The binder covers a surface made of helices from both ends of the target chain, a short loop, and a C-terminal tail rich in glycine and leucine. The target is the bacterial nucleoid-associated protein BSOLF_2762, and the binder is an antibody Fv.

Target sequence: MNMQNMMKQVKKMQQEMEKAQEALKHKTVTGTAGGGAVQVEMNGHKEVLSIKLKQEVVDPEDLSMLEDLLVLAVNDALAKVDALAQEDLGKITGGLKLPGLF

Starting design: VH: QVQLVQSGAEVKKPGSSVKVSCKASGYTSDNASVSWVRQAPGQGLEWIGGIIIFFNVINYNAKFQGRVTITVDKSTTTAYMELSSLRSEDTAVYFCARRTLKILEEAVEVWGQGTTVTVSS VL: DIQMTQSPSSLSASVGDRVTITCKASQSVFFFLAWYQQKPGKAPKFLIYAASKLQSGVPDRFSGSGSGTDFTLTISSLQPEDFATYFCQQQFELPLTFGQGTKLEIK

A model of the two together, with the target as the first chain:
């Protein structure tokens, strides 16, 4: 690869990263806990879009269980967003060893 | 303008851990990376690792793999570097640097003031 | 890892002198080469990116050249504030690596 082609490839990669970051606003994941009794929908910018609960996890005598399941479901959604974002970055960078991101 | 303020100097015993903070003030966005670089007394600069904030992509220098953890708290705009199993050769000034994600264009790069970590018996 | 070797390790010069510092990479880093200035007790200051392009606010007496494995930092007319240690850094592959530094002292 010559210097001019390297410059073009790097410029394209930088532009593709910017586009991927913006596009993640429109991608969603669902985090779950309690066998799906708690579901959290989240976009690629880590904004919570909705939370859905089954009646079986709503117990006025034991709110701590619901709170624990909510934490698990939110963390599951966060992990799925990270995986999605990392996959999209990997497609853009390919096998290129350009650390100018740091 | 962004400024980086690091936590204060630390004196540690061998085998312990240190966690250095790097707080960004002023305008910040997730479209940046944070690197950690250290400098032993009278020595050159050594890259420890870094994080691309928005993508949560972390890379460590293999020399530190298994002993270093880099994290970011987006709510406080603070990056952290934790180094465990400290040895006397880990005595150094530890710097954070925040940079915009630009390669062939001028990147904005800001450095913290440095944090002296001393490891001694 | 890509090793970066600077020459000389130290040098003495007078105000007004032209100074040249070289940096050699153990393999091609293309033009992904940066230069930093560091004064005692301070963080490094980013001077040059992409081997030859000056950061905003850097005086035009600083220039960089080279590509591939061989790079040069030049200060065309040395000023009192330029006495510092200078580092090259390759930005082509991880881990990022620095040269060992060149200490520029007043003669």
């Amino acid at each position: 690869m010559n210097m001019q082609n390297m410059m073009k490839q790097v410029k394209k990669m930088q532009q593709e990263m910017e586009k991927a970051q913006e596009a993640l606003k429109h991608k969603t994941v669902t985090g779950t806990a309690g066998g799906g009794a708690v579901q959290v929908e989240m976009n690629g910018h880590k904004e919570v879009l909705s939370i859905k609960l089954k009646q079986e996890v709503v117990d006025p005598e034991d709110l701590s269980m619901l709170e624990d399941l909510l934490v698990l479901a939110v963390n599951d959604a966060l992990a799925k967003v990270d995986a999605l974002a990392q996959e999209d970055l990997g497609k853009i960078t390919g096998g290129l060893k350009l650390p100018g991101l740091f | 303008q962004v400024q980086l303020v690091q936590s204060g100097a630390e004196v540690k015993k061998p085998g312990s851990s240190v966690k250095v903070s790097c707080k960004a003030s002023g305008y910040t966005s997730d479209n940046a990376s944070v690197s950690w670089v250290r400098q032993a007394p009278g020595q050159g600069l050594e890259w420890i690792g870094g994080i691309i904030i928005f993508f949560n992509v972390i890379n460590y220098n293999a020399k530190f793999q298994g002993r270093v953890t880099i994290t970011v708290d987006k709510s406080t705009t603070t990056a952290y570097m934790e180094l465990s199993s400290l040895r006397s050769e880990d005595t150094a000034v530890y710097f954070c640097a925040r940079r915009t994600l630009k390669i062939l264009e001028e990147a904005v790069e800001v450095w913290g003031q440095g944090t002296t970590v001393t490891v001694s018996s | 890892d890509i090793q970066m070797t600077q020459s000389p390790s130290s040098l003495s010069a007078s105000v007004g002198d032209r100074v040249t510092i070289t940096c050699k990479a153990s393999q091609s880093v293309f033009f992904f080469l940066a230069w930093y200035q560091q004064k005692p007790g301070k963080a490094p200051k980013f001077l040059i990116y992409a081997a030859s392009k000056l950061q905003s606010g850097v005086p035009d007496r600083f220039s960089g050249s080279g590509s591939g494995t061989d790079f040069t930092l030049t200060i065309s007319s040395l000023q009192p504030e330029d006495f510092a240690t200078y580092f090259c850094q390759q930005q082509f592959e991880l881990p990022l690596t620095f040269g060992q530094g060149t200490k520029l002292e007043i003669k």

Antibody residues carry the prefix H: for the heavy chain or L: for the light chain, and residues without a prefix belong to the target. Numbering runs sequentially along each chain and follows no antibody scheme. All structures and mutation effects here are computed, not measured.

At the start, CDR-L1 lies against Met3, Met6, Met7 and Val10 in the N-terminal helix, with CDR-H3 alongside at Val10 and Gln14. CDR-H2 spans Gln21, Leu24, His45 and the helical stretch from Asp82 to Leu89. Both chains surround the terminal Phe102. Each variant is made from, and compared with, the best design so far, called the working design.

H:L101I exchanges one isomer for another in CDR-H3, and predicted binding is unchanged. The leucine only grazes Gln14, Met17 and the target's own Leu101, whereas the isoleucine rests against Leu101. That closer contact brings no evident advantage, so the starting sequence remains the working design.

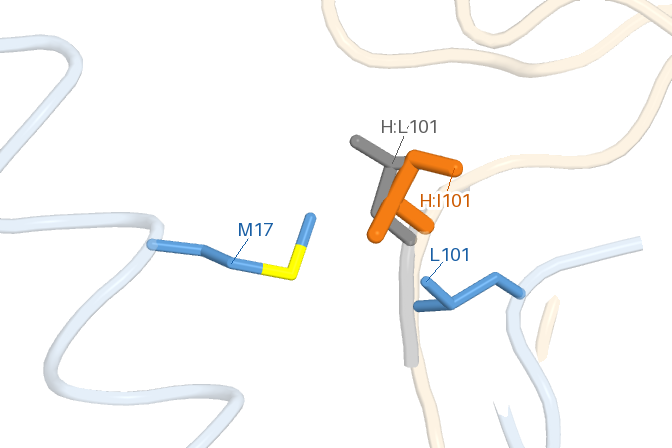
H:L101I is shown with the old side chain in gray, the new one in orange, and target residues Met17 and Leu101 in blue. In every panel, a dashed line is a polar contact in that particular model; the text follows the consensus of the predictions, so the two can differ.

L:L96I makes the same exchange in CDR-L3, with a neutral predicted effect. Either side chain touches Phe102, and L:Phe32 picks up a contact with Gly100. The terminal ring seems to accept either branching pattern in this aliphatic neighbor. Leucine stays.

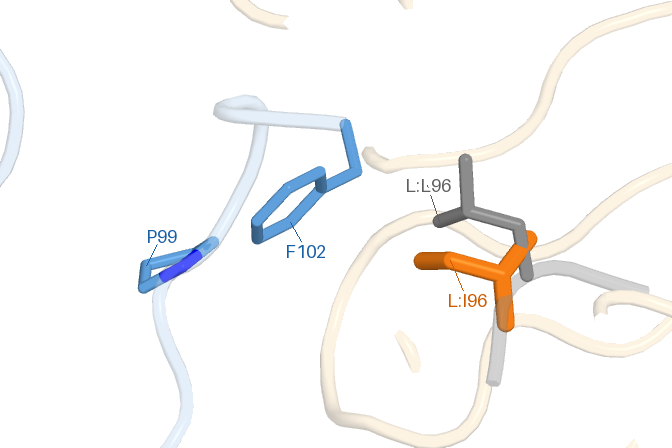
L:L96I beside target residues Pro99 and Phe102.

H:F54Y adds a hydroxyl to a ring in CDR-H2, and predicted affinity decreases sharply. Tyrosine keeps the phenylalanine's contacts with Gln21, Leu24 and His45 and adds hydrogen bonds to His45 and the Gly44 backbone, while H:Phe55 reaches Met17. These contacts do not explain the loss. One possibility is that stripping water from the hydroxyl costs more than the new bonds repay. The mutation is dropped.

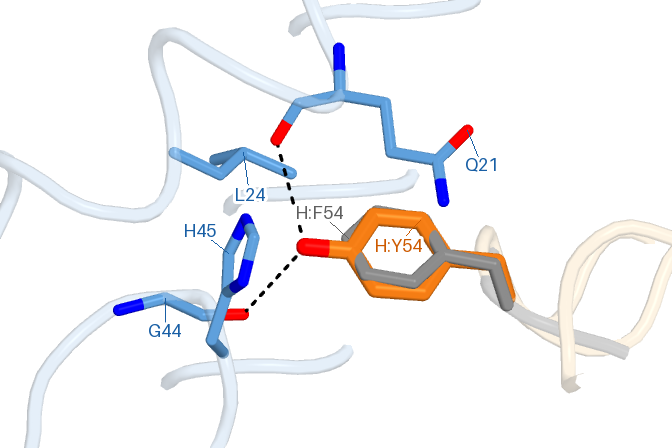
H:F54Y with Gln21, Leu24, Gly44 and His45 of the target.

H:L104D, which puts a charge into CDR-H3, is expected to hurt badly. Leucine lies against Val10; aspartate meets Lys11 instead, with a backbone hydrogen bond to Gln14. The hold on the tail also loosens, as H:Ser33 and H:Arg99 lose their packing against Phe102 and H:Ile103 leaves Gly100. A nearby lysine apparently cannot compensate for the lost nonpolar contact, and leucine is retained.

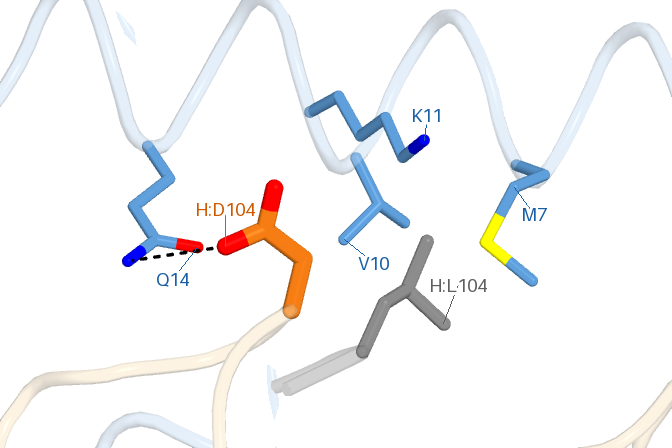
H:L104D near target residues Met7, Val10, Lys11 and Gln14.

For H:F55T in CDR-H2, the predicted effect is strongly negative. Phenylalanine covers Ala85 and Leu89, but threonine reaches only Leu89. Its neighbors suffer too: H:Asn56 loses its backbone hydrogen bond to Gln86, and H:Val57 parts from Leu89. New salt bridges, from H:Lys74 to Asp82 and H:Lys102 to Glu18, do not rescue the variant. The large ring probably seats the loop on this helix, and it stays.

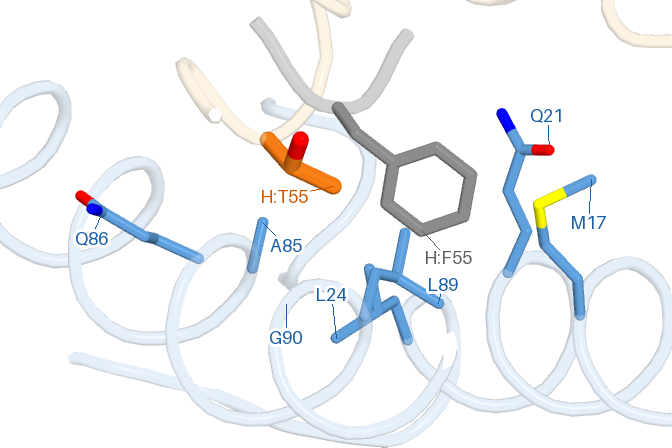
H:F55T among target residues including Ala85, Gln86 and Leu89.

H:I103F enlarges a CDR-H3 side chain and leaves predicted binding about the same. Isoleucine touches Val10, Gly100 and Leu101 and has a backbone hydrogen bond to Gln14. Phenylalanine preserves all of this and adds packing against Met13, Gln14 and Met17. There seems to be room for a ring, but a wider footprint need not make a better design. The working design does not change.

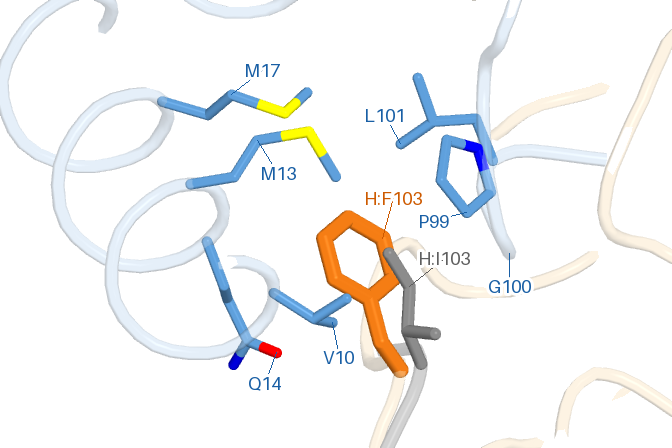
H:I103F with the target's Val10, Met13, Gln14, Met17, Gly100 and Leu101.

With H:R99Y, at the base of CDR-H3, predicted binding is reduced. Arginine leans on Phe102. Tyrosine contacts both Leu101 and Phe102 and hydrogen bonds to the backbone from Gly100 to Phe102, while H:Ile103 loses Gly100. The rigid ring may push the tail into a less favorable position, though the contacts alone give no clear cause. The variant is set aside.

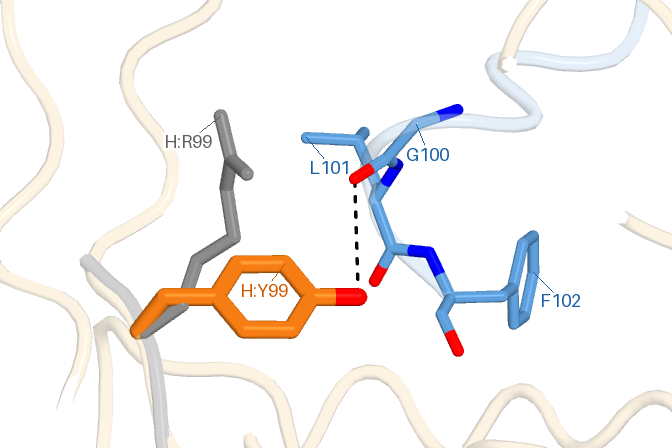
H:R99Y next to Gly100, Leu101 and Phe102 of the target.

L:F30L replaces a ring with an aliphatic group in CDR-L1, and predicted affinity decreases. Both residues touch Met3 and Met6, so the partners are no guide to the difference. Aromatic rings often interact well with methionine sulfur, and leucine may be a poorer match for that reason. Phenylalanine is kept.

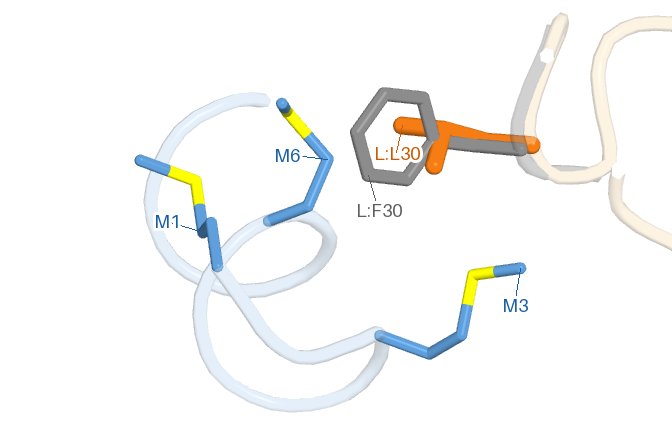
L:F30L alongside target residues Met1, Met3 and Met6.

H:S33L in CDR-H1 is expected neither to help nor to hurt. Serine touches Phe102 and hydrogen bonds to the Leu101 backbone; leucine keeps only the Phe102 contact. H:Arg99 now bonds to that backbone, although it and H:Trp47 stop packing against Phe102, and the light chain gains contacts with Pro99 and Gly100. Gains and losses around the tail appear to cancel, and serine remains.

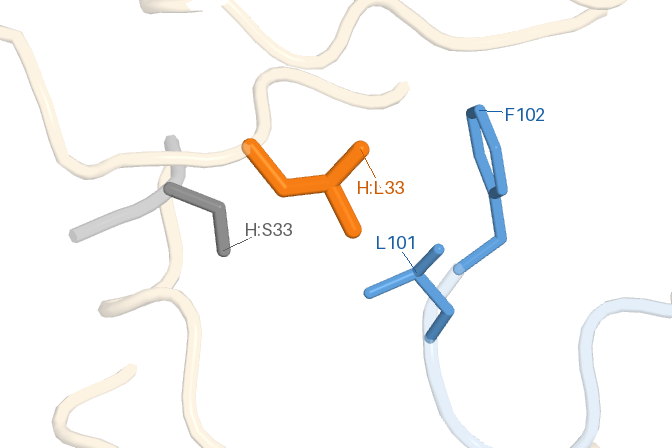
H:S33L with the target's Leu101 and Phe102.

H:F54V shortens a CDR-H2 side chain, and the predicted effect is negative. Where phenylalanine spans Gln21, Leu24 and His45, valine touches only Gln21. Together with the tyrosine result, this suggests that the site favors the reach of a ring without a polar tip. Valine is not adopted.

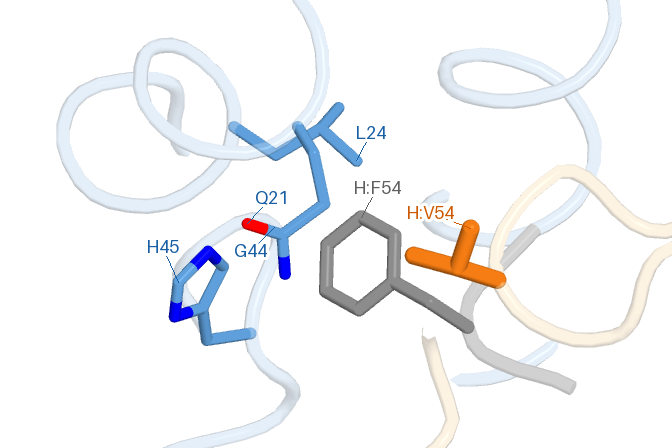
H:F54V near target residues Gln21, Leu24, Gly44 and His45.

H:G50F introduces a side chain at the start of CDR-H2 and is expected to hurt. Glycine lies at the very edge of contact with Phe102, while the new ring meets Pro99. H:Ser33 and H:Trp47 both lose Phe102, which now touches H:Leu101, and the serine's hydrogen bond to the tail disappears. The added bulk probably crowds the space that the end of the target occupies, so glycine stays.

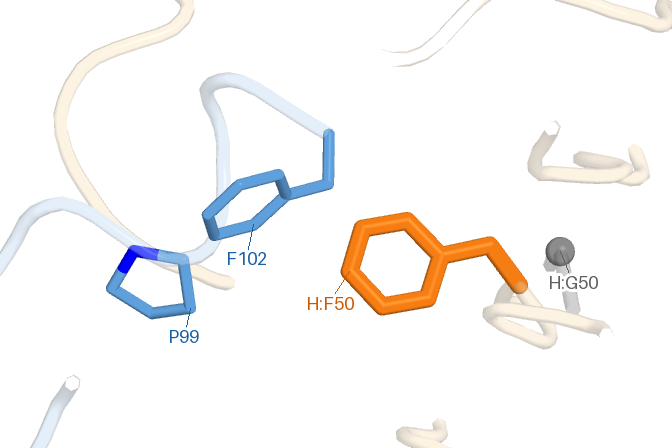
H:G50F beside Pro99 and Phe102 of the target.

After H:K102I in CDR-H3, predicted affinity holds steady. Lysine and isoleucine alike only brush Gln14 and Gly100. Elsewhere, L:Ser67 gains Met3 and H:Arg99 loses Phe102. This side chain seems too peripheral for its charge to matter much, and the mutation is not carried forward.

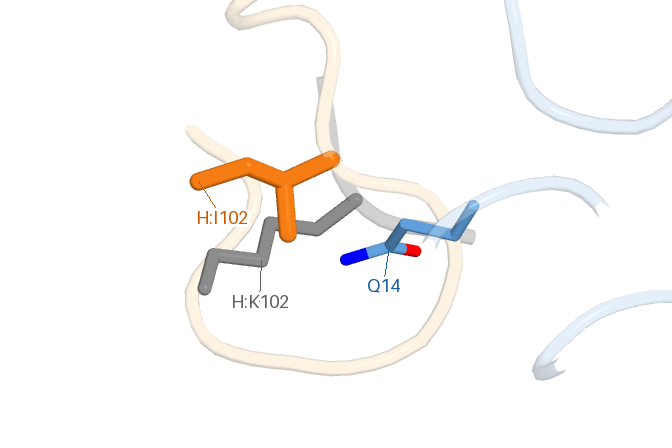
H:K102I and target residue Gln14.

H:F54L tests leucine in CDR-H2, and predicted binding is greatly reduced. Leucine retains Gln21 and Leu24 but, like valine, misses His45. New contacts elsewhere, including a hydrogen bond from H:Asn31 to Gln21, do not offset the change. The contacts leave it unclear why leucine fares worse than the smaller valine. Hydrophobicity alone appears insufficient here, and phenylalanine keeps its place.

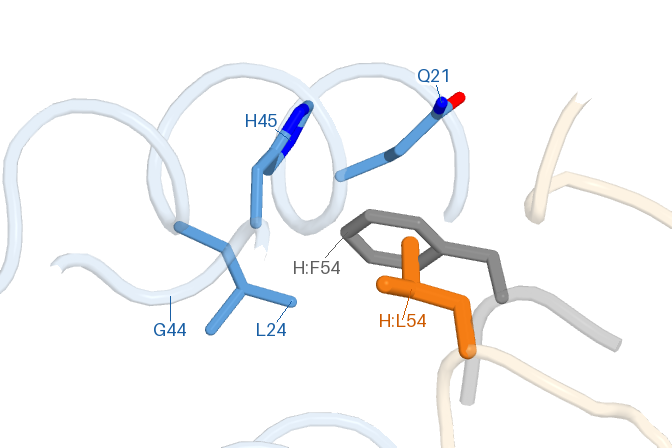
H:F54L with the target's Gln21, Leu24, Gly44 and His45.

L:F32Y adds a hydroxyl in CDR-L1, and predicted affinity decreases. Phenylalanine bridges Met6 and Val10, but tyrosine holds only Met6. Contacts with the tail also shift: H:Ser35 and H:Trp47 gain hydrogen bonds to the Phe102 backbone, while some heavy-chain packing against Phe102 and Gly100 is lost. A polar tip may sit poorly on this nonpolar face of the helix. The variant is discarded.

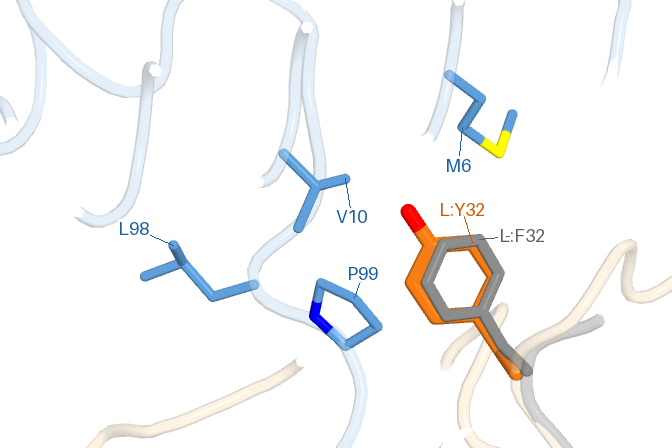
L:F32Y among target residues Met6, Val10, Leu98 and Pro99.

For L:F92P in CDR-L3, the predicted effect is negative. The ring rests on Met6, whereas proline gives up that contact and merely skims Lys97, Leu98 and Pro99. Losing an aromatic partner for Met6 is a plausible cause, as with L:F30L, although proline may also constrain the loop. The working design is still the starting sequence.

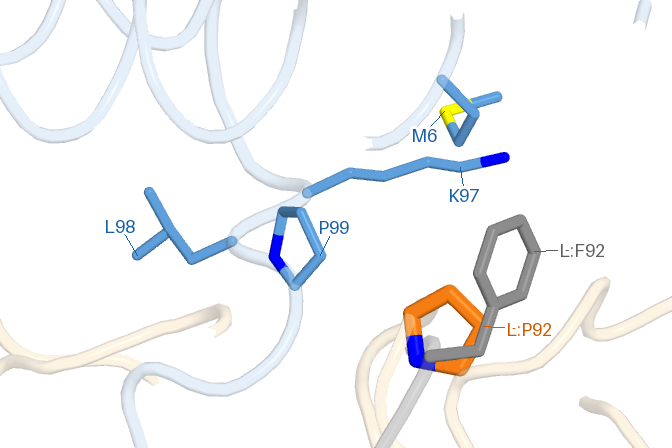
L:F92P near Met6, Lys97, Leu98 and Pro99 of the target.

H:R99T places a small, neutral residue in CDR-H3, and predicted binding is unchanged. Threonine touches Phe102 as arginine does, and L:Phe32 gains Gly100. Neither length nor positive charge seems essential, which suggests that tyrosine's difficulty here comes from its ring. With no clear gain, arginine stays.

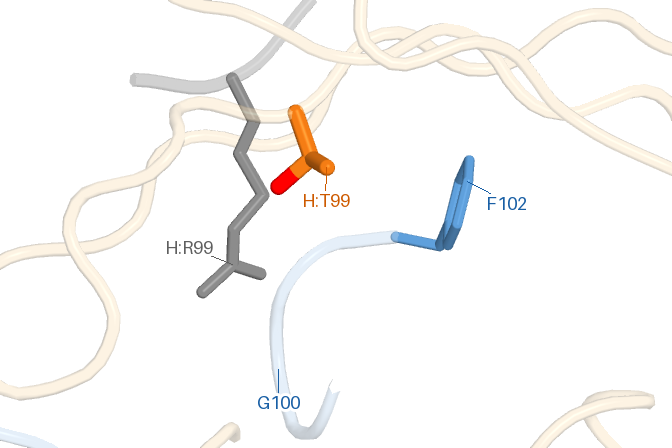
H:R99T beside target residues Gly100 and Phe102.

H:I103V trims a CDR-H3 side chain by one carbon, and predicted affinity increases. Valine keeps Val10, Gly100 and the backbone hydrogen bond to Gln14, and it trades packing against Leu101 for packing against Gln14. H:Ile52 also gains Leu98, and L:Ser67 gains Met3. Since phenylalanine is tolerated here, simple relief of crowding is an unlikely explanation; valine may instead let the helix and tail settle more favorably around the loop. This variant becomes the working design.

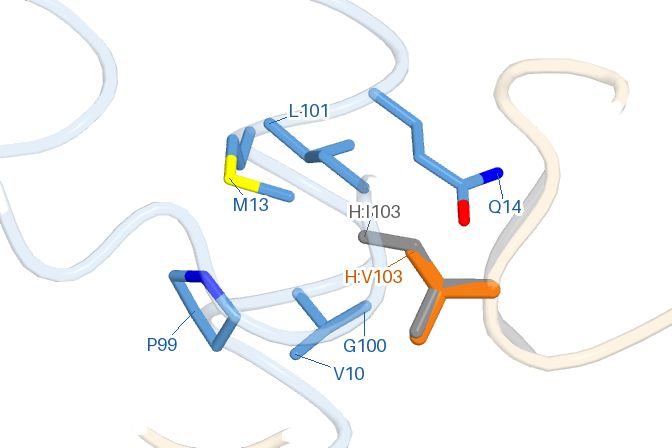
H:I103V with target residues including Val10, Gln14, Gly100 and Leu101.

H:V57Y adds a ring to CDR-H2 in the design carrying H:I103V, and predicted binding is improved. Valine touches Gln86 and Leu89 in this background. Tyrosine keeps both, extends to Gly90 and Leu98, and hydrogen bonds to Thr93, while H:Phe55 gains Gln21 and Leu24. The hydrogen bonds from H:Asn56 to Asp82 and H:Val103 to Gln14 are lost, as is the contact of H:Ile52 with Leu98. Tyrosine probably outweighs these losses by bridging helix and tail while finding a partner for its hydroxyl. The mutation is carried forward.

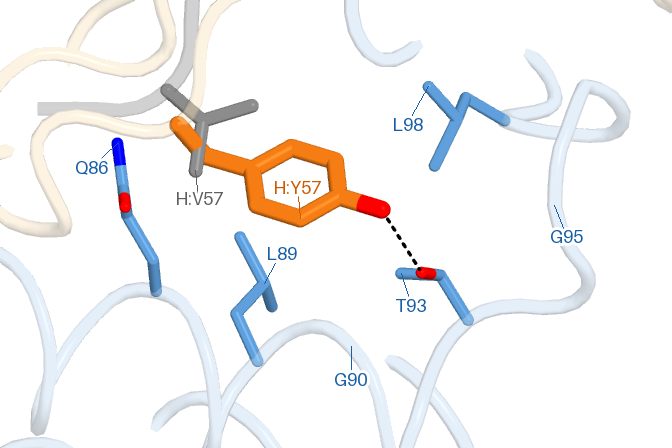
H:V57Y among the target's Gln86, Leu89, Gly90, Thr93 and Leu98.

The best design overall is H:I103V + H:V57Y, which has higher predicted affinity than the start and a confidently modelled interface.

Final design: VH: QVQLVQSGAEVKKPGSSVKVSCKASGYTSDNASVSWVRQAPGQGLEWIGGIIIFFNYINYNAKFQGRVTITVDKSTTTAYMELSSLRSEDTAVYFCARRTLKVLEEAVEVWGQGTTVTVSS VL: DIQMTQSPSSLSASVGDRVTITCKASQSVFFFLAWYQQKPGKAPKFLIYAASKLQSGVPDRFSGSGSGTDFTLTISSLQPEDFATYFCQQQFELPLTFGQGTKLEIK

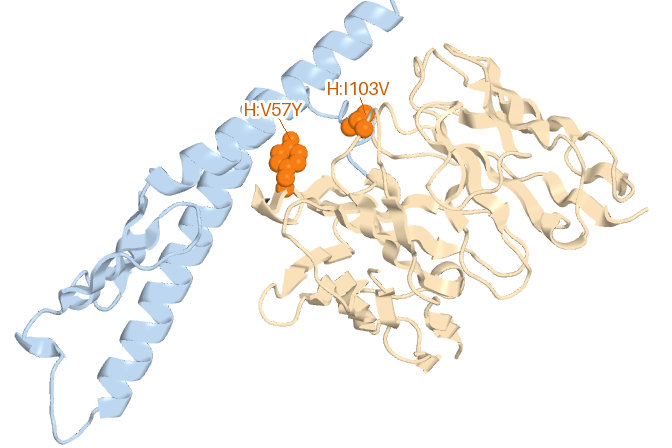
The whole final complex, with the target in pale blue, the binder in pale orange and the mutated side chains as orange spheres.

Against this target, the predictions favor aromatic side chains on the helical surfaces. The methionine-rich N-terminal region is covered by L:Phe30, L:Phe32 and L:Phe92, each preferred over the replacement tried, along with the untested L:Phe31. Near Val10, they favor a compact valine at H:103 and a nonpolar leucine at H:104. In CDR-H2, they favor phenylalanine at H:54 to span Gln21, Leu24 and His45, phenylalanine at H:55 to cover Ala85 and Leu89, and tyrosine at H:57 to reach Thr93 and Leu98.

The target's Phe102 appears to need an open pocket, lined by H:Ser33, H:Trp47, H:Ile52, L:Leu94 and L:Leu96. Some substitutions around it are tolerated, but the rings tried at H:50 and H:99 are expected to hurt. The predictions also argue against shrinking the phenylalanines on the helices, adding a hydroxyl at H:54 or L:32, and placing an acid at H:104. Extra hydrogen bonds and salt bridges are poor guides by themselves, since several variants gain them while losing predicted affinity.